# Designing an antibody against an Omp19 domain protein

The target was the alkaline proteinase inhibitor/outer membrane lipoprotein Omp19 domain-containing protein from Bradyrhizobium.

Target sequence: MAGTWSGAGSVTLDDGSSERIRCRATYHVGGPRMTMNLTCASDAYKFNLAADVQAEGSAVSGNWSESSRNVNGSLEGRGGGGNFQVVASAPGFNADISMRTSGNRQSVTIRADSQFRGANITLSK

Starting antibody Fv: VH: QVQLVQSGAEVKKPGASVKVSCKASGYTFNSYSQHWVRQAPGQGLEWMGRIYNAFGDTKYAPRLQDRVTMTRDTSTSTVYMELSSLRSEDTAVYYCARLWYRRDERGTEGDYWGQGTTVTVSS VL: DVVMTQSPLSLPVTLGQPASISCKSSQSLDDYDPGNILNWFQQRPGQSPRRLIYKISIRDSGVPDRFSGSGSGTDFTLKISRVEAEDVGVYYCMQNVGALKTFGQGTRLEIK

Predicted structure:
């Protein structure tokens, strides 16, 4: 899972439209700890995410931030082996995130109930 | 109940700017985006752009992007549309709208439109 | 820019008769992850617009079942099975594939 991943996907917005995004992710893994930096952009939408995740068995918790908007939040859920099912939270925002890693391919599915409705991203190393 | 209440009519000269407000009530402002649509007399609808209320991200129609600015004030649940370098062809009714659709439903349903703001550009 | 072209632009109809409005896009509206790509709006005289149909064929709440939408690719249709006096107004399609939205020119429905 560690290393630099790149790929593409789409985001779905509150009016039901979608935008294609291109993404680059970097993972750093050390024991029960993982950090992630994810940058994605479209014509109208850009974000820079950072996450710091800690595992206790299959239970995971941590923090995330989005630097373009200076938003900070928490993560809680379950994961291991590059597979995660977590909830990302901030004031006025909740998202369910599912991540599945298989070899040099990763899929990320996000579902939220805000002006940002969700995303589907496929990354490869 | 959902309401979008716009500021009153404006009369402007060519070359001036106009700023129209749209105050939202009856829903969680930060969970939605707001759109602006204008309609010249006897003409059809023209989409001008939208703003994401929580974070302020904008997207504008290419024809207008050099002259339009959309902002919001989350503390008053109000969005603003400013159009600069006005011309006579900018004479129109300007609508704000919430165009949410029913994919993963919560809260209030459907679209909501302000009452419209007439902007007249004349010498 | 995706251009939306409506026909007819003027549609006089006898009360109780069907009406059909065509909307064509300059490029296919099919997308990678299907969504709310095509909407229909009604604007009654002197009023703000109101959405009738989203996601090509799904009626908004409170929209009578005499309104229906269909289509795919570049060709979309709004039908009114039996026109009533309250249906007088202008009808617009709008493409909603991505961040940029474009309306058709409008179809003015009148009772003859």
């Amino acid at each position: 899972m560690a290393g630099t991943w790149s790929g593409a996907g789409s985001v779905t917005l509150d009016d039901g439209s979608s935008e294609r995004i291109r993404c680059r992710a970097t993972y750093h893994v050390g024991g029960p700890r993982m950090t992630m930096n994810l940058t994605c952009a479209s014509d109208a939408y850009k974000f820079n995410l950072a996450a710091d995740v800690q595992a206790e068995g299959s239970a995971v918790s941590g923090n995330w931030s989005e630097s373009s908007r200076n938003v900070n939040g928490s993560l809680e859920g379950r994961g291991g082996g590059g597979n995660f099912q977590v909830v990302a939270s901030a004031p006025g925002f909740n998202a369910d995130i599912s991540m599945r890693t298989s070899g040099n391919r990763q899929s990320v599915t996000i579902r939220a109930d805000s002006q940002f409705r969700g995303a589907n991203i496929t990354l490869s190393k | 109940q959902v309401q979008l209440v716009q500021s009153g009519a404006e009369v402007k000269k060519p070359g001036a700017s106009v700023k129209v407000s749209c105050k939202a009530s009856g829903y969680t402002f930060n969970s939605y985006s707001q759109h602006w649509v204008r309609q010249a007399p006897g003409q059809g609808l023209e989409w001008m752009g939208r703003i994401y209320n929580a974070f302020g991200d904008t997207k504008y129609a290419p024809r207008l992007q050099d002259r339009v600015t959309m902002t919001r004030d989350t503390s008053t649940s109000t969005v603003y549309m400013e159009l600069s370098s006005l011309r006579s062809e900018d004479t129109a009714v300007y609508y704000c709208a919430r165009l949410w659709y029913r994919r993963d439903e919560r809260g209030t349903e459907g679209d909501y439109w302000g009452q419209g703001t007439t902007v007249t550009v004349s010498s | 820019d995706v251009v939306m072209t409506q026909s007819p632009l003027s549609l006089p109809v006898t009360l109780g008769q069907p009406a059909s409005i065509s909307c064509k896009s300059s490029q296919s509206l099919d997308d990678y992850d299907p969504g709310n790509i095509l909407n229909w709006f009604q604007q009654r005289p002197g009023q703000s617009p109101r959405r009738l149909i989203y996601k090509i064929s799904i009626r908004d709440s409170g929209v009578p079942d005499r309104f229906s939408g269909s289509g795919s690719g570049t060709d979309f249709t709004l039908k009114i099975s039996r026109v009533e006096a309250e249906d007088v107004g202008v009808y617009y399609c709008m493409q909603n594939v991505g961040a940029l939205k474009t309306f058709g020119q409008g179809t003015r429905l009148e009772i003859k």

All structures and binding effects here were computed rather than measured, and may be mistaken.

## The loops facing target Gln115 and Asp15

Heavy-chain Tyr52Leu + light-chain Asn96Arg (numbered sequentially along each chain) ranked lower than the starting design, which remained the parent. In CDR-H2, leucine still lay against target Tyr45 and Gln115 but no longer reached Leu13. In CDR-L3, arginine kept the hydrogen bond to the target Asp15 backbone, yet light-chain Asn36 and Lys101 lost contacts with target Gly16 and Ser17. Either substitution could have been responsible.

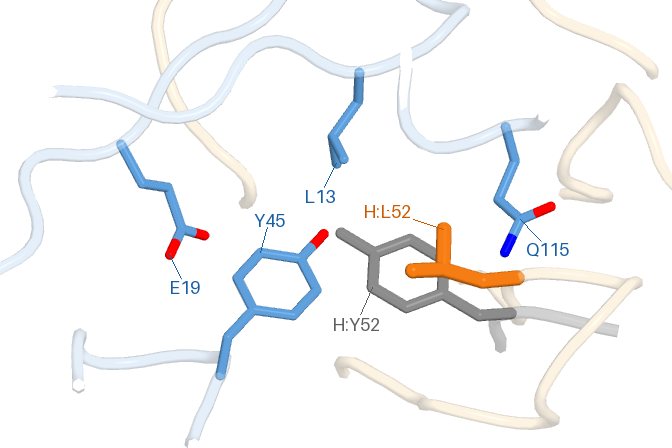
Heavy-chain Tyr52Leu, with the old side chain gray, the new one orange, and target Leu13, Glu19, Tyr45 and Gln115 blue. Throughout, dashed lines are the polar contacts of just the one model drawn; some don't hold up in repeat predictions, and the text doesn't count them.

With heavy-chain Asn53Thr + light-chain Asn36Thr + light-chain Gly98Gln, predicted affinity decreased. In the parent, Asn53 had made a backbone hydrogen bond to target Gln115, Asn36 in CDR-L1 had bonded to the backbone of target Asp15 and Gly16, and Gly98 had grazed target Ser17 and Ser18. The variant could not be placed reliably, so its contacts offered no explanation.

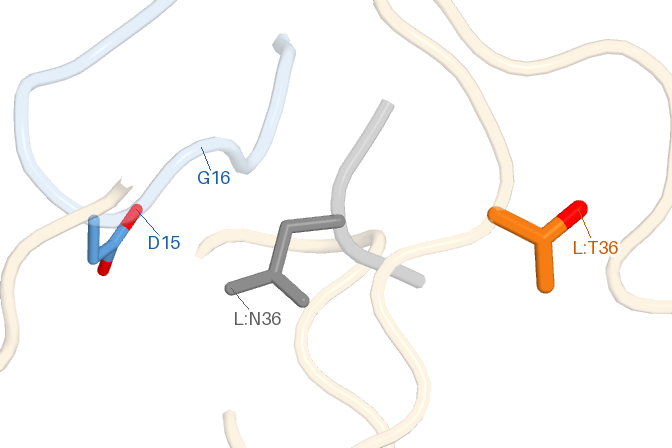
Light-chain Asn36Thr, laid onto the parent's pose beside target Asp15 and Gly16.

Heavy-chain Tyr101Phe + light-chain Gly98Gln ranked level with the parent and was not kept. In CDR-H3, phenylalanine preserved the backbone bond to target Asp14 and the packing against Asp15 and Gly16, suggesting that the tyrosine hydroxyl was dispensable. The glutamine only brushed the target. New hydrogen bonds to target Arg117 and Glu19 elsewhere brought no net gain.

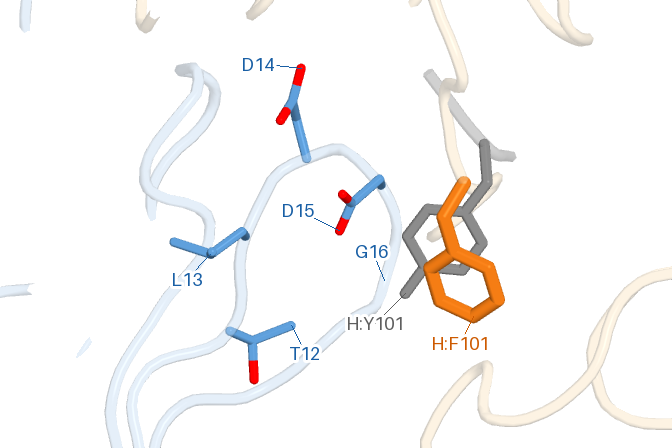
Heavy-chain Tyr101Phe with target Asp14, Asp15 and Gly16.

The modelled interaction got weaker with heavy-chain Asn53Pro + light-chain Asn36Thr. Both positions lost their hydrogen bonds to the target. Heavy-chain Ser31 also let go of target Gln115, while heavy-chain Tyr52 traded packing against target Leu13 and Tyr45 for a bond to the Gln115 backbone. Proline lacks an amide hydrogen and restricts the backbone, so it may have distorted CDR-H2, though its effect was not isolated.

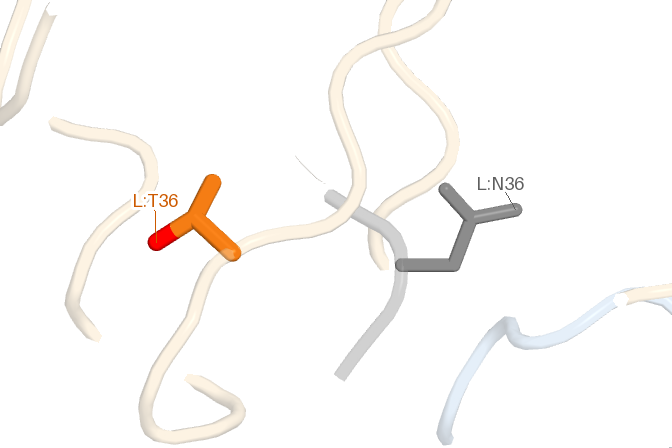
Light-chain Asn36Thr, with the parent laid onto the new pose.

Heavy-chain Phe55Tyr + Tyr101Phe increased predicted affinity and became the parent. Tyr55 in CDR-H2 still rested against target Arg69 and Val71, a natural site for a ring, which can cover both arginine and aliphatic side chains. Phe101 kept its contacts and added a backbone hydrogen bond to target Arg117, while light-chain Tyr32 settled against target Arg20. Since Tyr101Phe had appeared in a neutral design, Tyr55 was a plausible but unproven contributor.

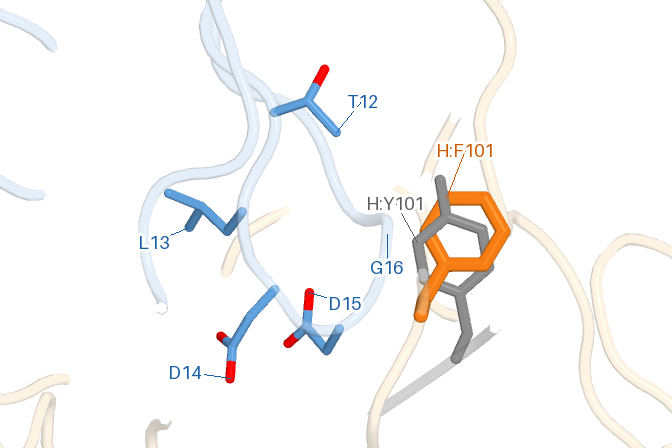
Heavy-chain Tyr101Phe alongside the target stretch from Thr12 to Gly16.

Heavy-chain Tyr52His + heavy-chain Arg102Tyr + light-chain Asn36His was inferior by the score. His52 added hydrogen bonds to target Tyr45 and Gln115. However, uncharged Tyr102 in CDR-H3 gave up a salt bridge to target Asp113, and His36 lost the hold on target Asp15 and Gly16. These losses may have outweighed the gains.

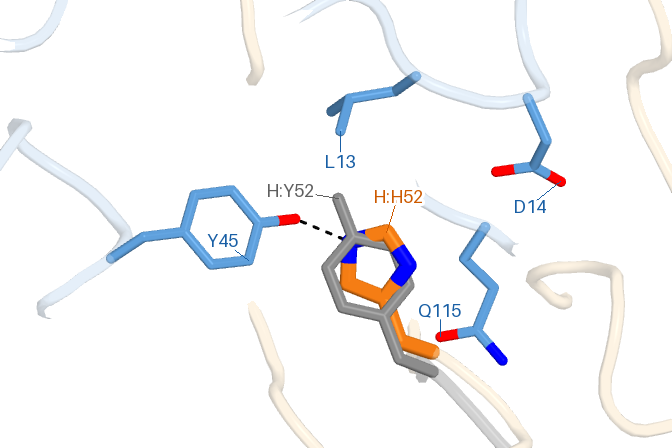
Heavy-chain Tyr52His among target Leu13, Asp14, Tyr45 and Gln115.

Predicted affinity hardly moved with heavy-chain Asn53Thr + light-chain Val97Leu, and the parent stayed. Threonine hydrogen-bonded to target Gln115, which asparagine only skimmed in this parent. Leu97 in CDR-L3 kept the main-chain pairing with target Ser18, but neighbouring light-chain Gly98 lost its bond to target Ser17, perhaps offsetting the gain.

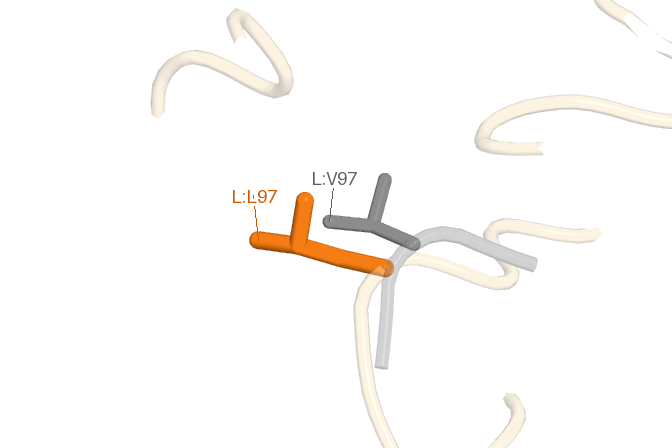
The light-chain Val97Leu substitution in close-up.

## Around the target's charged side chains

Heavy-chain Asn30Asp + heavy-chain Trp100Lys + light-chain Val97His ranked lower. Position 30 in CDR-H1 remained marginal. Trp100 in CDR-H3 had lain against target Arg117, whereas lysine only grazed target Asp14, and His97 lost the backbone bond to target Ser18. Replacing a broad ring with a positive charge near an arginine was one likely cost.

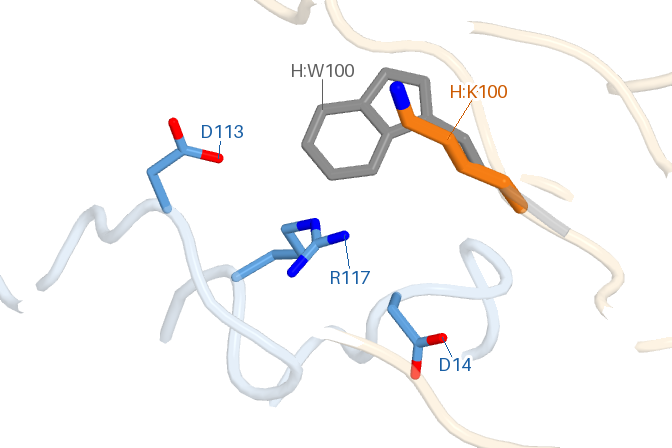
Heavy-chain Trp100Lys with target Asp14, Asp113 and Arg117.

Heavy-chain Arg50Lys + Arg103Tyr weakened the modelled interaction. Lys50 in CDR-H2 formed a salt bridge with target Asp15, where arginine had made only glancing contacts in this parent. Tyr103 in CDR-H3 removed a positive charge near target Arg111 and packed against target Thr12. Both changes looked favorable, so apart from light-chain Tyr32 leaving target Arg20, the contacts did not explain the result.

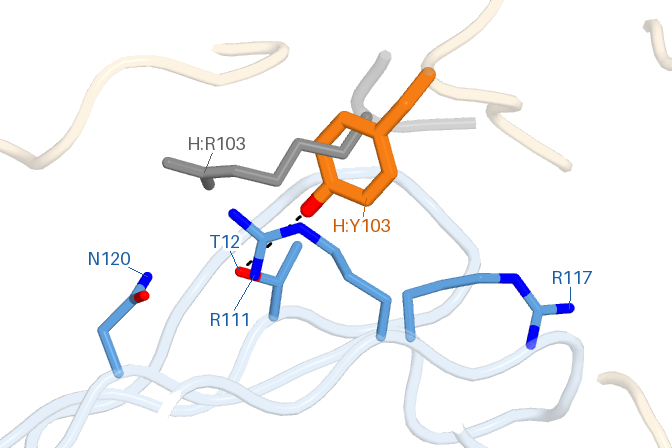
Heavy-chain Arg103Tyr with target Thr12, Arg111, Arg117 and Asn120.

Predicted affinity decreased with heavy-chain Asp57Val + light-chain Asp33Ser. Valine in CDR-H2 could not maintain the salt bridge to target Arg69, and nearby heavy-chain Tyr55 slipped off target Val71. Ser33 in CDR-L1 gave up only faint contacts, although adjacent Tyr32 left target Arg20. The missing charge pair seemed the likeliest cause.

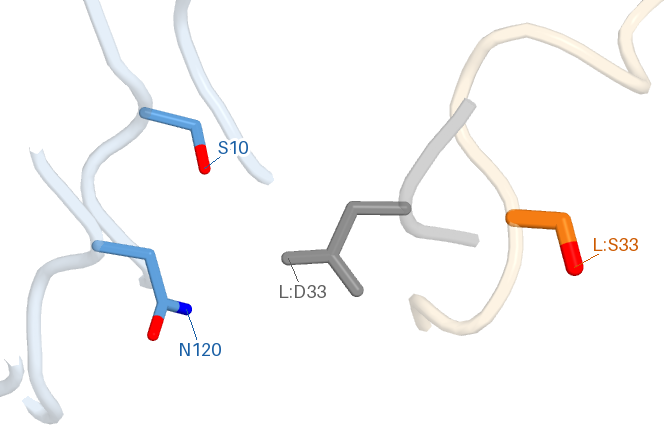
Light-chain Asp33Ser near target Ser10 and Asn120.

Heavy-chain Ser31Lys + Asp57Glu + Arg102Ser ranked about the same as the parent and was set aside. Lys31 in CDR-H1 kept the backbone bond to target Gln115 and reached target Asp113, while Ser102 lost the salt bridge to that aspartate. Glu57 retained the pairing with target Arg69 and also packed against it, suggesting that either acid suited this position.

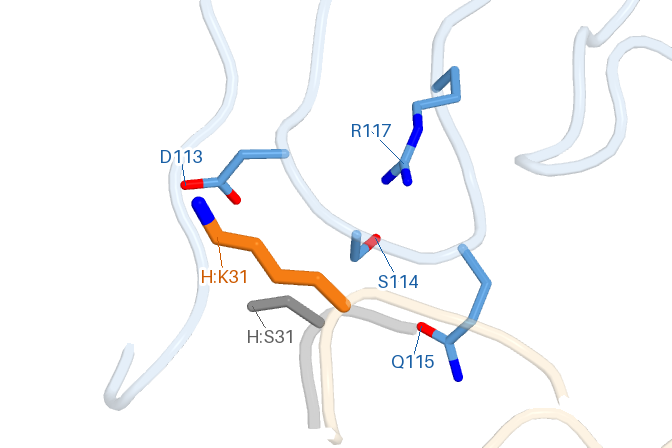
Heavy-chain Ser31Lys with target Asp113, Ser114, Gln115 and Arg117.

Heavy-chain Arg103Phe + light-chain Val97Leu was far inferior by the score. Arg103 had sat near target Arg111 and Val97 had bonded to target Ser18, but no dependable binding geometry emerged for the variant. Because Val97Leu had been tolerated earlier, suspicion fell on Phe103. As with Tyr103, removing an apparent charge repulsion had not produced a better design.

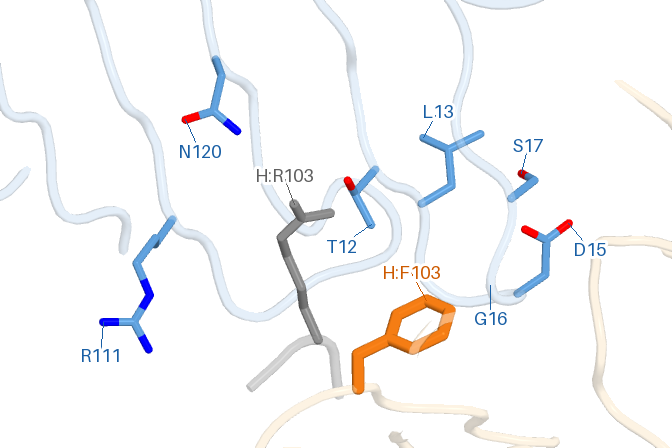
Heavy-chain Arg103Phe with target residues including Thr12, Arg111 and Asn120.

## CDR-H1, CDR-H2 and their neighbours

The modelled interaction got stronger with heavy-chain Ser31Lys + heavy-chain Asn53Thr + light-chain Tyr32Asp, and all three were carried forward. Thr53 again turned a faint contact with target Gln115 into backbone and side-chain hydrogen bonds. Lys31 only skimmed that target loop, without the earlier backbone bond. Asp32 in CDR-L1 replaced ring packing against target Arg20 with a loose approach, where opposite charges may have helped. No substitution could be credited alone.

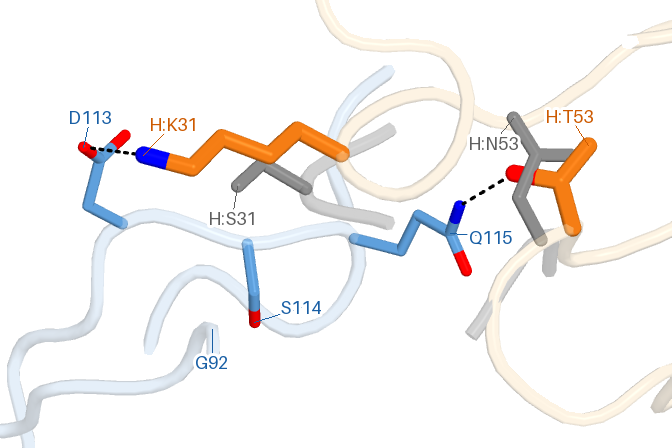
Heavy-chain Ser31Lys + Asn53Thr with target Gly92, Asp113, Ser114 and Gln115.

Heavy-chain Tyr32His + His35Asn, both in CDR-H1, ranked lower than this new parent. His32 preserved the backbone bond to target Gln115, but the smaller Asn35 lost a slight contact with target Asp15. Hydrogen bonds from heavy-chain Phe101 to target Arg117 and from light-chain Lys101 to target Ser17 also vanished, hinting that the original residues supported neighbouring loops.

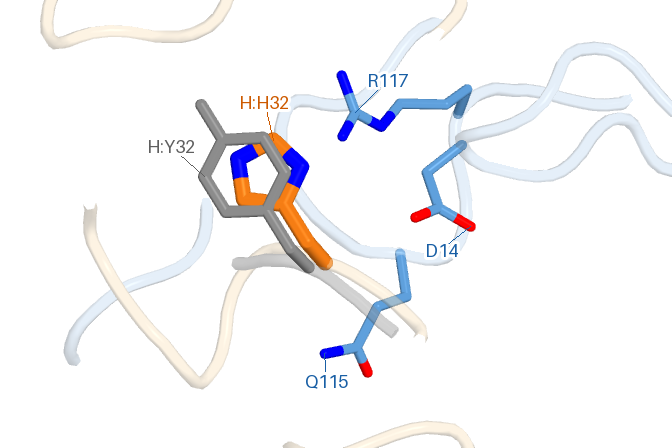
Heavy-chain Tyr32His with target Asp14, Gln115 and Arg117.

Heavy-chain Tyr52Leu + Asp57Glu was superior by the score and became the parent. Leucine gave up packing against target Gln115 but still covered Leu13 and Tyr45, a patch suited to a hydrophobic side chain. Glu57 kept the salt bridge to target Arg69, and heavy-chain Arg103 gained a bond to the target Ala112 backbone. The earlier setback with Tyr52Leu may therefore have reflected its partner, light-chain Asn96Arg, or the different parent.

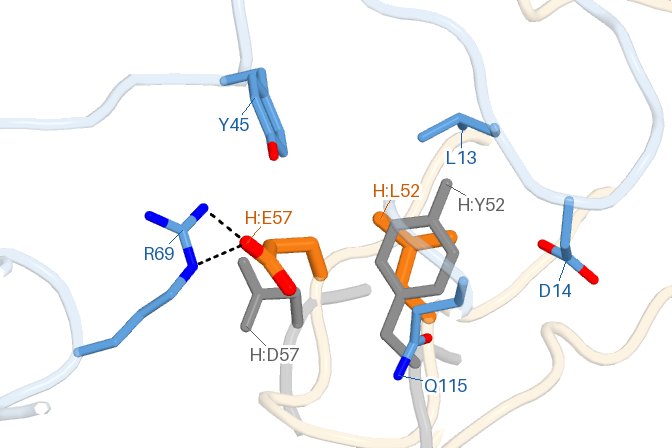
Heavy-chain Tyr52Leu + Asp57Glu with target Leu13, Tyr45, Arg69 and Gln115.

With heavy-chain Arg50Lys + Tyr55Leu + Asp104Ile, predicted affinity decreased. The salt bridge from position 50 moved from target Glu19 to Asp15, and Leu55 reached target Arg69 but not Val71. Ile104 in CDR-H3 packed against target Asp113 and Arg117, where aspartate had made no lasting contact. However, heavy-chain Lys31 and Phe101 lost backbone bonds to the target, so the added packing may have come at the expense of existing anchors.

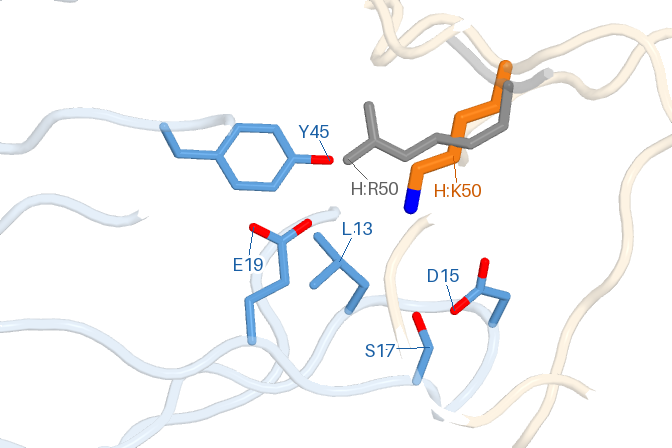
Heavy-chain Arg50Lys with target Leu13, Asp15, Glu19 and Tyr45.

## The whole interface

The best design carried heavy-chain Ser31Lys + Tyr52Leu + Asn53Thr + Phe55Tyr + Asp57Glu + Tyr101Phe, together with light-chain Tyr32Asp. It ranked far higher than the start, and its interface was predicted with moderate confidence.

Its sequence: VH: QVQLVQSGAEVKKPGASVKVSCKASGYTFNKYSQHWVRQAPGQGLEWMGRILTAYGETKYAPRLQDRVTMTRDTSTSTVYMELSSLRSEDTAVYYCARLWFRRDERGTEGDYWGQGTTVTVSS VL: DVVMTQSPLSLPVTLGQPASISCKSSQSLDDDDPGNILNWFQQRPGQSPRRLIYKISIRDSGVPDRFSGSGSGTDFTLKISRVEAEDVGVYYCMQNVGALKTFGQGTRLEIK

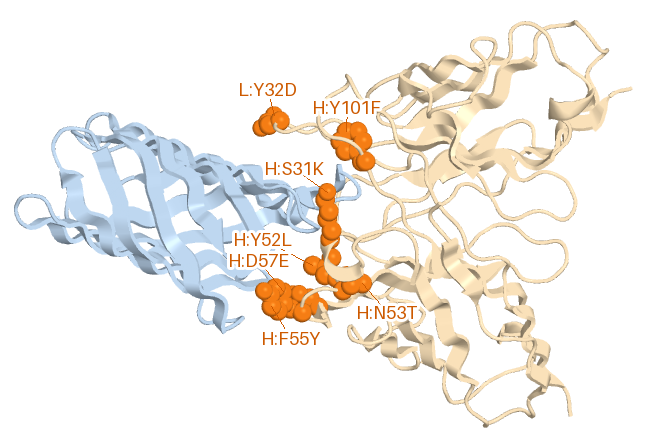
The whole complex, with the target pale blue, the binder pale orange and the substituted side chains as orange spheres.

The predictions favored a polar grip along target Asp14 to Glu19. Heavy-chain Ser33, His35 and Phe101 and light-chain Asn36, Asn96 and Val97 supplied hydrogen bonds, many involving backbone, while heavy-chain Arg50 and light-chain Lys101 paired with the target's acids. Heavy-chain positions 30, 31 and 53 held target Gln115 through their backbones.

On the heavy chain, the favored side chains were a hydrophobic residue at 52 against target Leu13 and Tyr45, a ring at 55 and an acid at 57 beside target Arg69, and aromatics at 100 and 101. Arginine was favored at heavy-chain 103, where it bonded to the target backbone despite nearby positive charges.

The predictions argued against replacing light-chain Asn36 and, on the heavy chain, against lysine at 50 or 100, proline at 53, valine at 57 and aromatics at 103. Every substitution came with others, so each of these preferences remained an inference.